# Nanobody design against an Mth938 domain-containing protein

The target was an Mth938 domain-containing protein from Hippocampus comes.

Target sequence: MSSPEIVSLSWGRMAVKGAPSPYKDCKVWPGGSRAWDWRETGTEHRPGVQVADVQEVLDKGVDLLLIGRGMNMALQVPPSTVERVTATGVQVRVLQTEAAVAEYNRLARGGANVGGVFHSTC

Starting nanobody, numbered sequentially along the chain: QVQLQESGGGLVQPGGSLRLSCAASGFTFRDYRMRWYRQAPGEEREFVAFIDESSSTINYADSVKGRFTISRDNGKNTLYLQMNSLKPEDTAVYFCVAVDERFRSSWGQGTQVTVSS

Computed backbone of the complex, before any changes:
Amino acid sequence: MSSPEIVSLSWGRMAVKGAPSPYKDCKVWPGGSRAWDWRETGTEHRPGVQVADVQEVLDKGVDLLLIGRGMNMALQVPPSTVERVTATGVQVRVLQTEAAVAEYNRLARGGANVGGVFHSTC
Amino acid sequence: QVQLQESGGGLVQPGGSLRLSCAASGFTFRDYRMRWYRQAPGEEREFVAFIDESSSTINYADSVKGRFTISRDNGKNTLYLQMNSLKPEDTAVYFCVAVDERFRSSWGQGTQVTVSS
């Protein structure tokens, strides 16, 4: 199964190929996508992304995880979260969300087993 | 060309054990990260286990931790999955997957595991 391309990104709106409607924040993995709803995990901009926010993507068996930390980089990504993920054998790249989407799409077009979580507002 | 052939699947009672093997050829096996995936009927493929090139990093899906063990023998170009304390929920086709340096995946044909009384 292939990682779906993110076909558009603007403030508060992300469209993923194969998804029936756009997302505000999203999770993507080989073969699928869904909304990233911070209420499921209790995530806030500070202290930031928790392992629980990315576990669903990790459970799909990705080799590389992209984290888009916001258009203005307001979403924190604690070093402890990154360490927990990399200890599982998954590489992590944390970027501003426009850059993260560009890198994700480049990898996906190249056939990489890549997933991500992307925050499209602040 | 990457070739992966799984074997060792079958019918087993709950609580039983199976050992899956994946014979690899057509590539330098010791340089590849390896995974097991599974797929139950009507469901999406699910990650099961990961092992890196040197067996120094190993990871499992939460649903199989403590029951399954991934291992590899780079001298025999073979990946293994030891499955203990099997449950009906483990019933699926199990796939061996090889991952190259560009993070691209190559898949085996799969082997059926059925856990039923």

All structures and binding effects described here were computed, not measured.

## The binder's three CDR loops

The predicted effect of F103T+S105Y on binding was detrimental relative to the baseline, the best design so far and initially the starting nanobody. The changes removed one aromatic ring from CDR3 and added another nearby. Neither design had a reliable placement on the target, so contacts could not explain the decline.

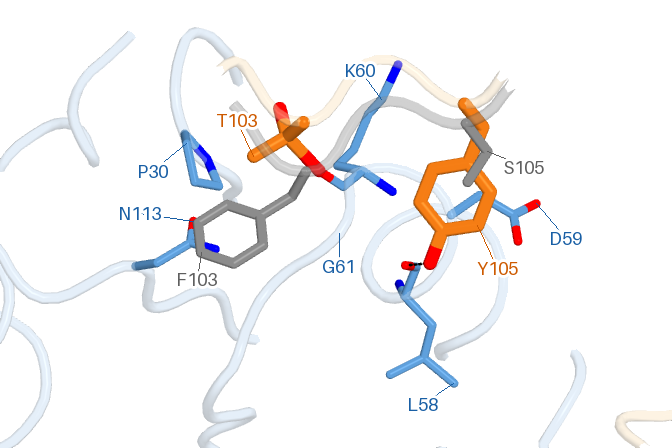
F103T+S105Y near target Asp59, Lys60 and Gly61, with the old binder overlaid on the new pose (old side chains gray, new orange, target blue). Here and below, any dashes link polar atoms that lie close in one sampled model; the description keeps to bonds found in a majority of the models.

Adding F50M+T57G to the binder was expected to weaken binding. In CDR2, a rigid ring became a flexible chain and Thr57 lost its side chain. The binding position remained uncertain.

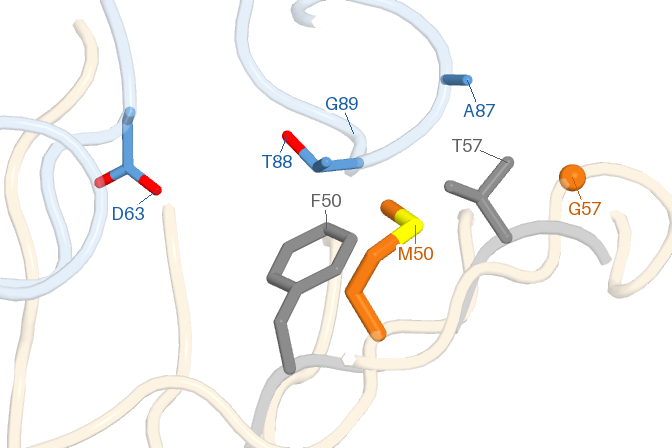
F50M+T57G with target Asp63, Ala87, Thr88 and Gly89.

For the mutant carrying R35L+N59L, predicted association was disfavored relative to the baseline. Leucines replaced a positive charge in CDR1 and a polar amide in CDR2, with no dependable pose to interpret.

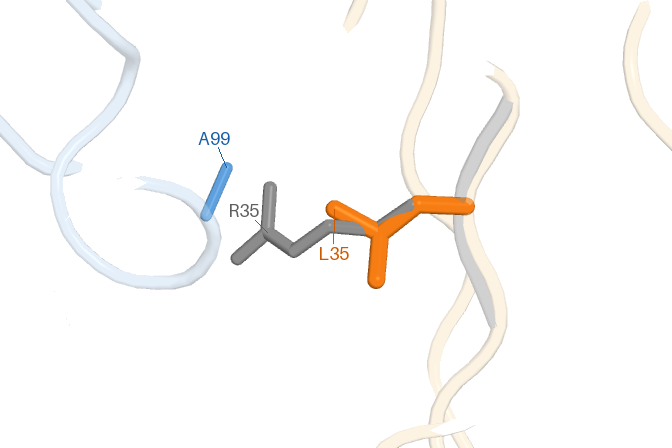
R35L near target Ala99, with the old binder overlaid on the new pose.

With R102L+F103Y, predicted binding held roughly steady. Removing a charge from CDR3 and adding a hydroxyl to the neighboring ring left the pose unresolved, and the baseline stayed.

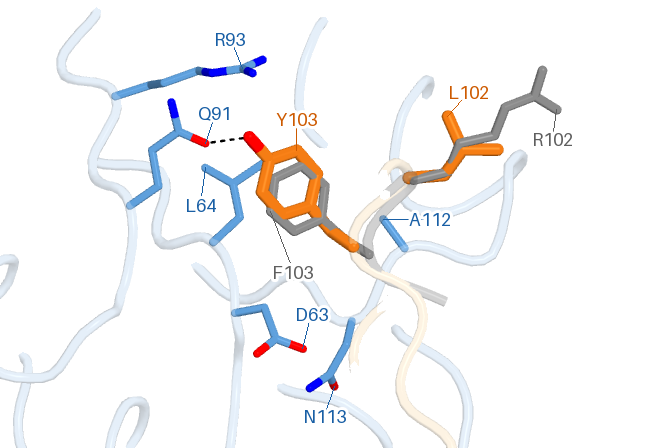
R102L+F103Y with target Asp63, Leu64, Gln91, Arg93, Ala112 and Asn113.

According to the prediction, the R33K+R104S mutant bound worse than the baseline. Lysine preserved the charge at CDR1 position 33, while serine removed it at CDR3 position 104. No trustworthy contacts were available to explain the result.

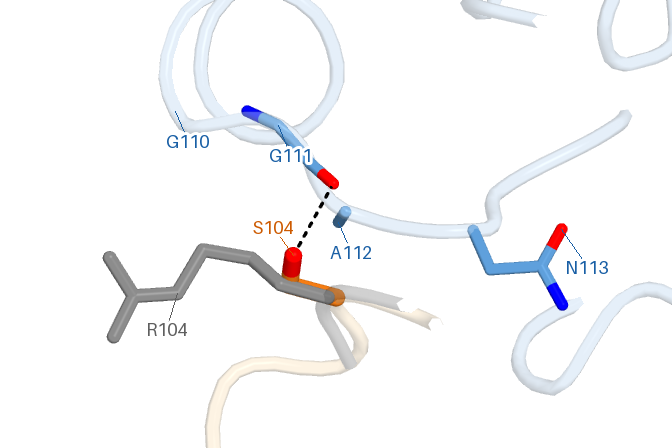
R104S with target Gly110, Gly111, Ala112 and Asn113.

The computed effect of D100Y+E101S on binding was unfavorable. Stripping two adjacent negative charges from CDR3 did not settle the nanobody onto a site, so the cause was unclear.

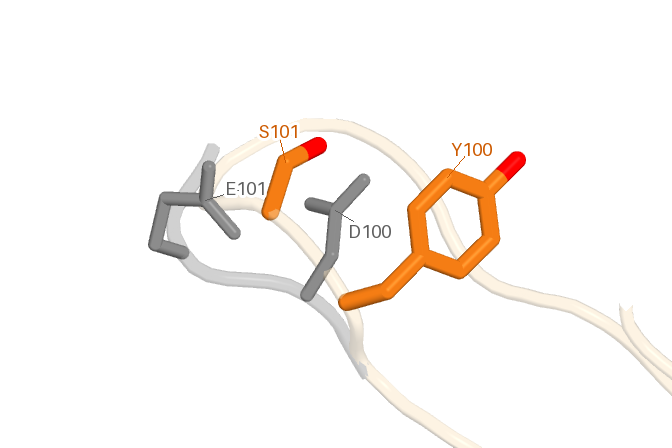
D100Y+E101S with the old binder overlaid on the new pose and no target residue close enough to draw.

## Binder positions 103, 57 and 99

Adding F103Y alone was expected to make little difference to binding. This mutant did yield interpretable contacts: its CDR3 tyrosine lay against target Asp63, Leu64 and Gln91 and formed a backbone-to-backbone hydrogen bond with target Asn113. That bond needed no hydroxyl, and the change was not kept.

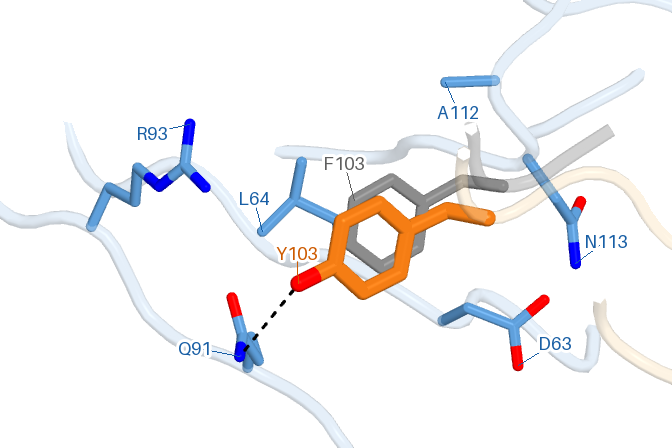
F103Y with target Asp63, Leu64, Gln91, Arg93, Ala112 and Asn113.

For the mutant carrying T57I+V99T, predicted association was favored over the baseline. Where the starting design had no settled pose, Ile57 in CDR2 now rested on target Thr88 and Gly89, at the end of a helix. Thr99 in CDR3 touched target Asp63 and hydrogen-bonded to it. Isoleucine plausibly supplied nonpolar surface and threonine a partner for the carboxylate, though their contributions were not separated. This mutant became the baseline.

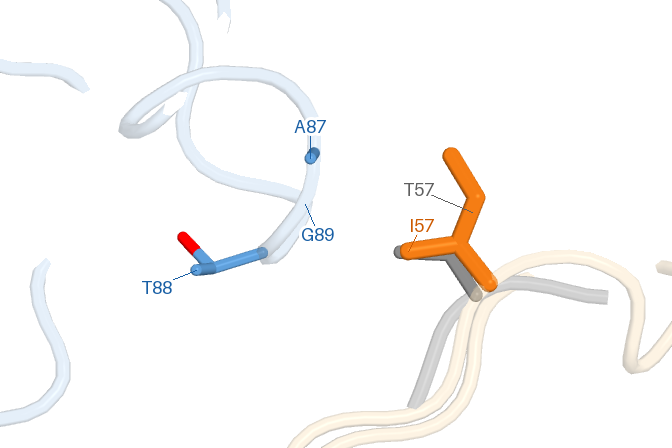
T57I with target Ala87, Thr88 and Gly89.

## CDR1, CDR2 and the ring at position 103

With R35L+I57N, predicted binding deteriorated sharply. The binder's Arg35 had formed a salt bridge with target Asp63 and hydrogen bonds to the backbone of Gly61 and Val62, none of which a leucine side chain could supply. Asparagine also made position 57 polar where isoleucine had met target Thr88 and Gly89. Either change could have contributed to the loss of a defined pose.

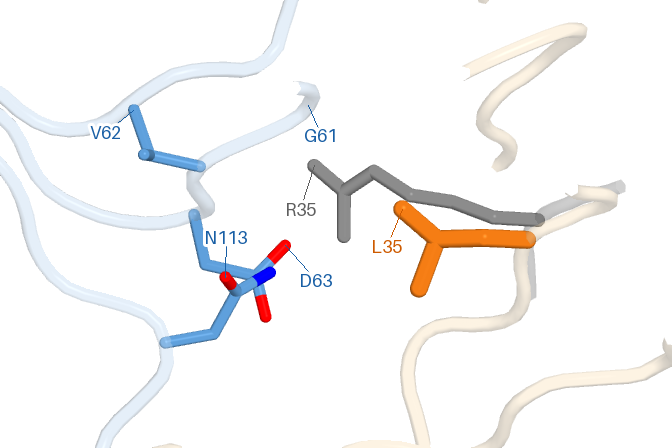
R35L with target Gly61, Val62, Asp63 and Asn113.

According to the prediction, the F103G+S105G mutant bound far worse than the baseline. The binder's Phe103 had covered target Asp63, Leu64, Gln91 and Ala112 and made a backbone hydrogen bond to Asn113, whereas Ser105 had only grazed Asn113. The pose became uncertain. Losing the ring was the likelier cause, although the glycines may also have loosened CDR3.

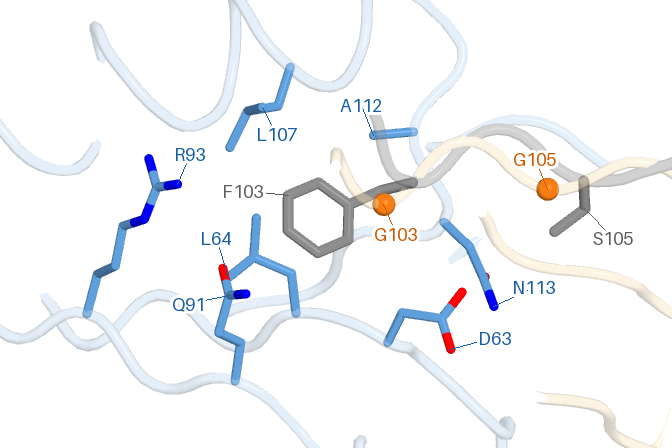
F103G+S105G with target Asp63, Leu64, Gln91, Arg93, Leu107, Ala112 and Asn113.

The modelled effect of F50Y+F103L on binding was strongly detrimental, and no reliable pose remained. The binder's Phe50 had sat against target Gly89, where an added hydroxyl may have been hard to accommodate. Leucine kept position 103 hydrophobic but lacked the flat face that had spanned target Leu64 and its neighbors. The two effects could not be distinguished.

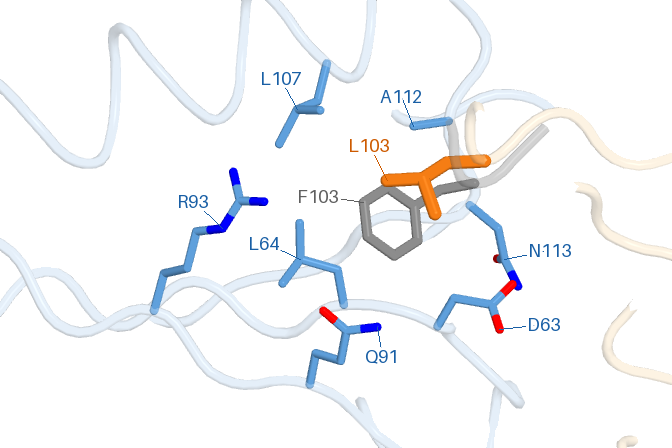
F103L overlaid on the earlier pose, with target Asp63, Leu64, Gln91, Arg93, Leu107, Ala112 and Asn113.

## CDR3 near target Arg106 and Asp63

Adding D100G+R102E to the binder was expected to tighten binding. Arg102 had only brushed target Ala112, but Glu102 formed a salt bridge with Arg106 on a target helix. Position 100 made no lasting contact as aspartate or glycine. The new charge pairing was the most direct explanation, though glycine may have helped the loop adjust. Both changes entered the baseline.

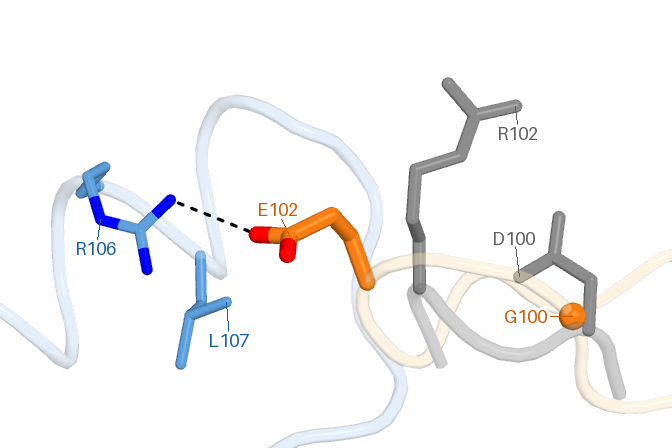
D100G+R102E with target Arg106 and Leu107.

For the mutant carrying F29L+T99V, predicted association was less favorable than for the baseline. CDR1 position 29 had no persistent target contact in either form, and valine lay against target Asp63 as threonine had. Elsewhere, binder Arg35 and framework Tyr37 lost hydrogen bonds to the backbone of target Gly61 and Lys60, respectively, and binder Arg104 lost contact with target Gly110. A nonpolar group beside Asp63 or altered support for CDR1 may have shifted the fit.

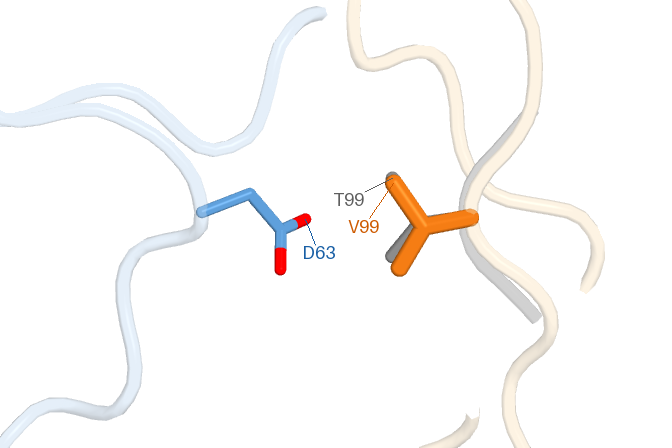
T99V with target Asp63.

With T99H, predicted binding improved, and this single change joined the baseline. Histidine lay against target Asp63, like threonine before it. Meanwhile binder Arg33 and Tyr37 lost hydrogen bonds to the backbone of target Gly89 and Lys60, respectively, and Phe103 lost contact with target Ala112. The contacts did not explain the gain, though a larger polar ring may have fitted better beside the carboxylate.

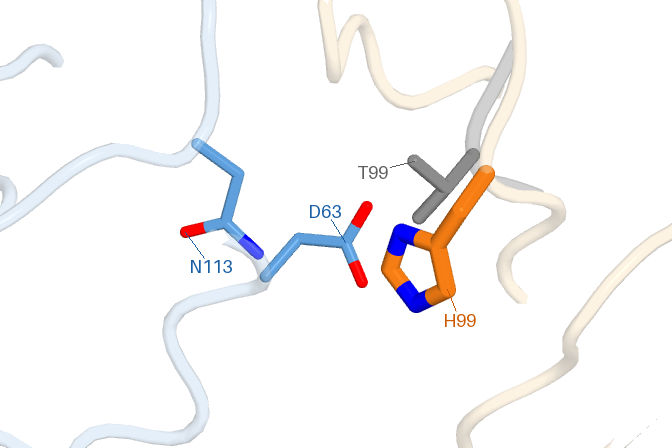
T99H with target Asp63 and Asn113.

## Binder positions 35, 103, 99 and 102

According to the prediction, the R35G+F103L mutant bound much worse than the baseline, and it adopted a different pose. Arg35 had engaged target Gly61, Val62 and Asp63, but glycine made no stable contact. Phe103 had covered target Asp63, Leu64, Gln91 and Arg93, whereas Leu103 met target Lys24 instead. Losing the salt bridge and the ring together probably left too little to hold the original site.

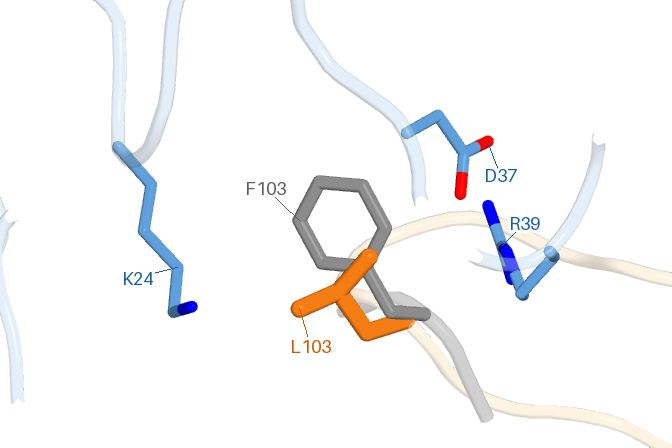
F103L with target Lys24, Asp37 and Arg39, with the old binder overlaid on the new pose.

The predicted effect of H99V+E102Y on binding was severely detrimental. His99 had rested on target Asp63, while Glu102 had paired with target Arg106 and touched Leu107. Valine removed polarity beside the acid, and neutral tyrosine could not form the salt bridge, so both may have contributed. The mutant had no dependable pose and was set aside.

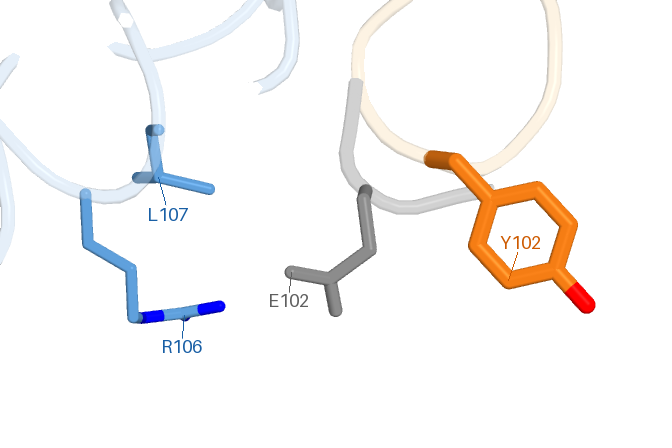
E102Y with target Arg106 and Leu107.

## The complete interface

The best design carried T57I+V99H+D100G+R102E. It was predicted to bind far better than the starting nanobody, with a confidently modelled interface.

Final sequence: QVQLQESGGGLVQPGGSLRLSCAASGFTFRDYRMRWYRQAPGEEREFVAFIDESSSIINYADSVKGRFTISRDNGKNTLYLQMNSLKPEDTAVYFCVAHGEEFRSSWGQGTQVTVSS

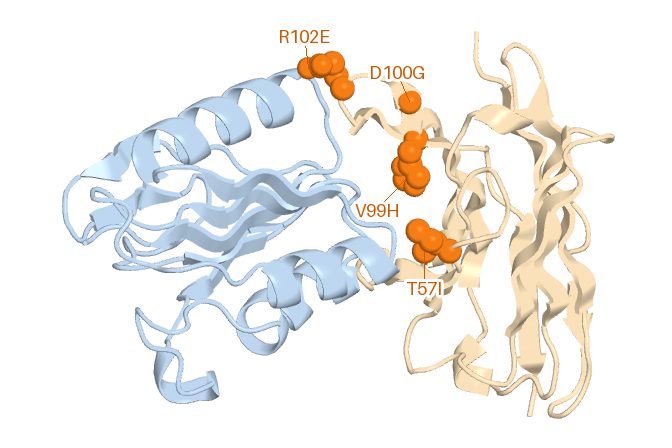
The final complex, with the target pale blue, the binder pale orange and side chains that differ from the start as orange spheres.

## What the target wants from a binder

The predictions favored positive and polar groups around the target's Asp63 loop. Binder Arg33 and Arg35 formed salt bridges with Asp63, and Arg35 also hydrogen-bonded to the Val62 backbone. At binder position 99, histidine was preferred to threonine, and both mutants that restored valine fared worse.

They also favored an aromatic ring at binder position 103, lying across target Asp63, Leu64, Gln91 and Arg93 with its backbone bonded to Asn113. Tyrosine was about equivalent to phenylalanine in the starting design. Next door, an acidic residue at 102 suited target Arg106, and binder Arg104 hydrogen-bonded to the target's Gly110 backbone.

In CDR2, the favored arrangement placed hydrophobic Phe50 on target Gly89, with Ile57 and Asn59 on Thr88. The framework contributed too: Tyr37 hydrogen-bonded to target Asn113 and the Gly61 backbone, Phe47 lay on Gly61, and Arg45 touched Met1.

The predictions argued against removing Arg35, putting a nonaromatic residue at 103, returning to valine at 99, or giving up Ile57 or Glu102. Each of these warnings came from paired changes, so the individual costs remained inferences.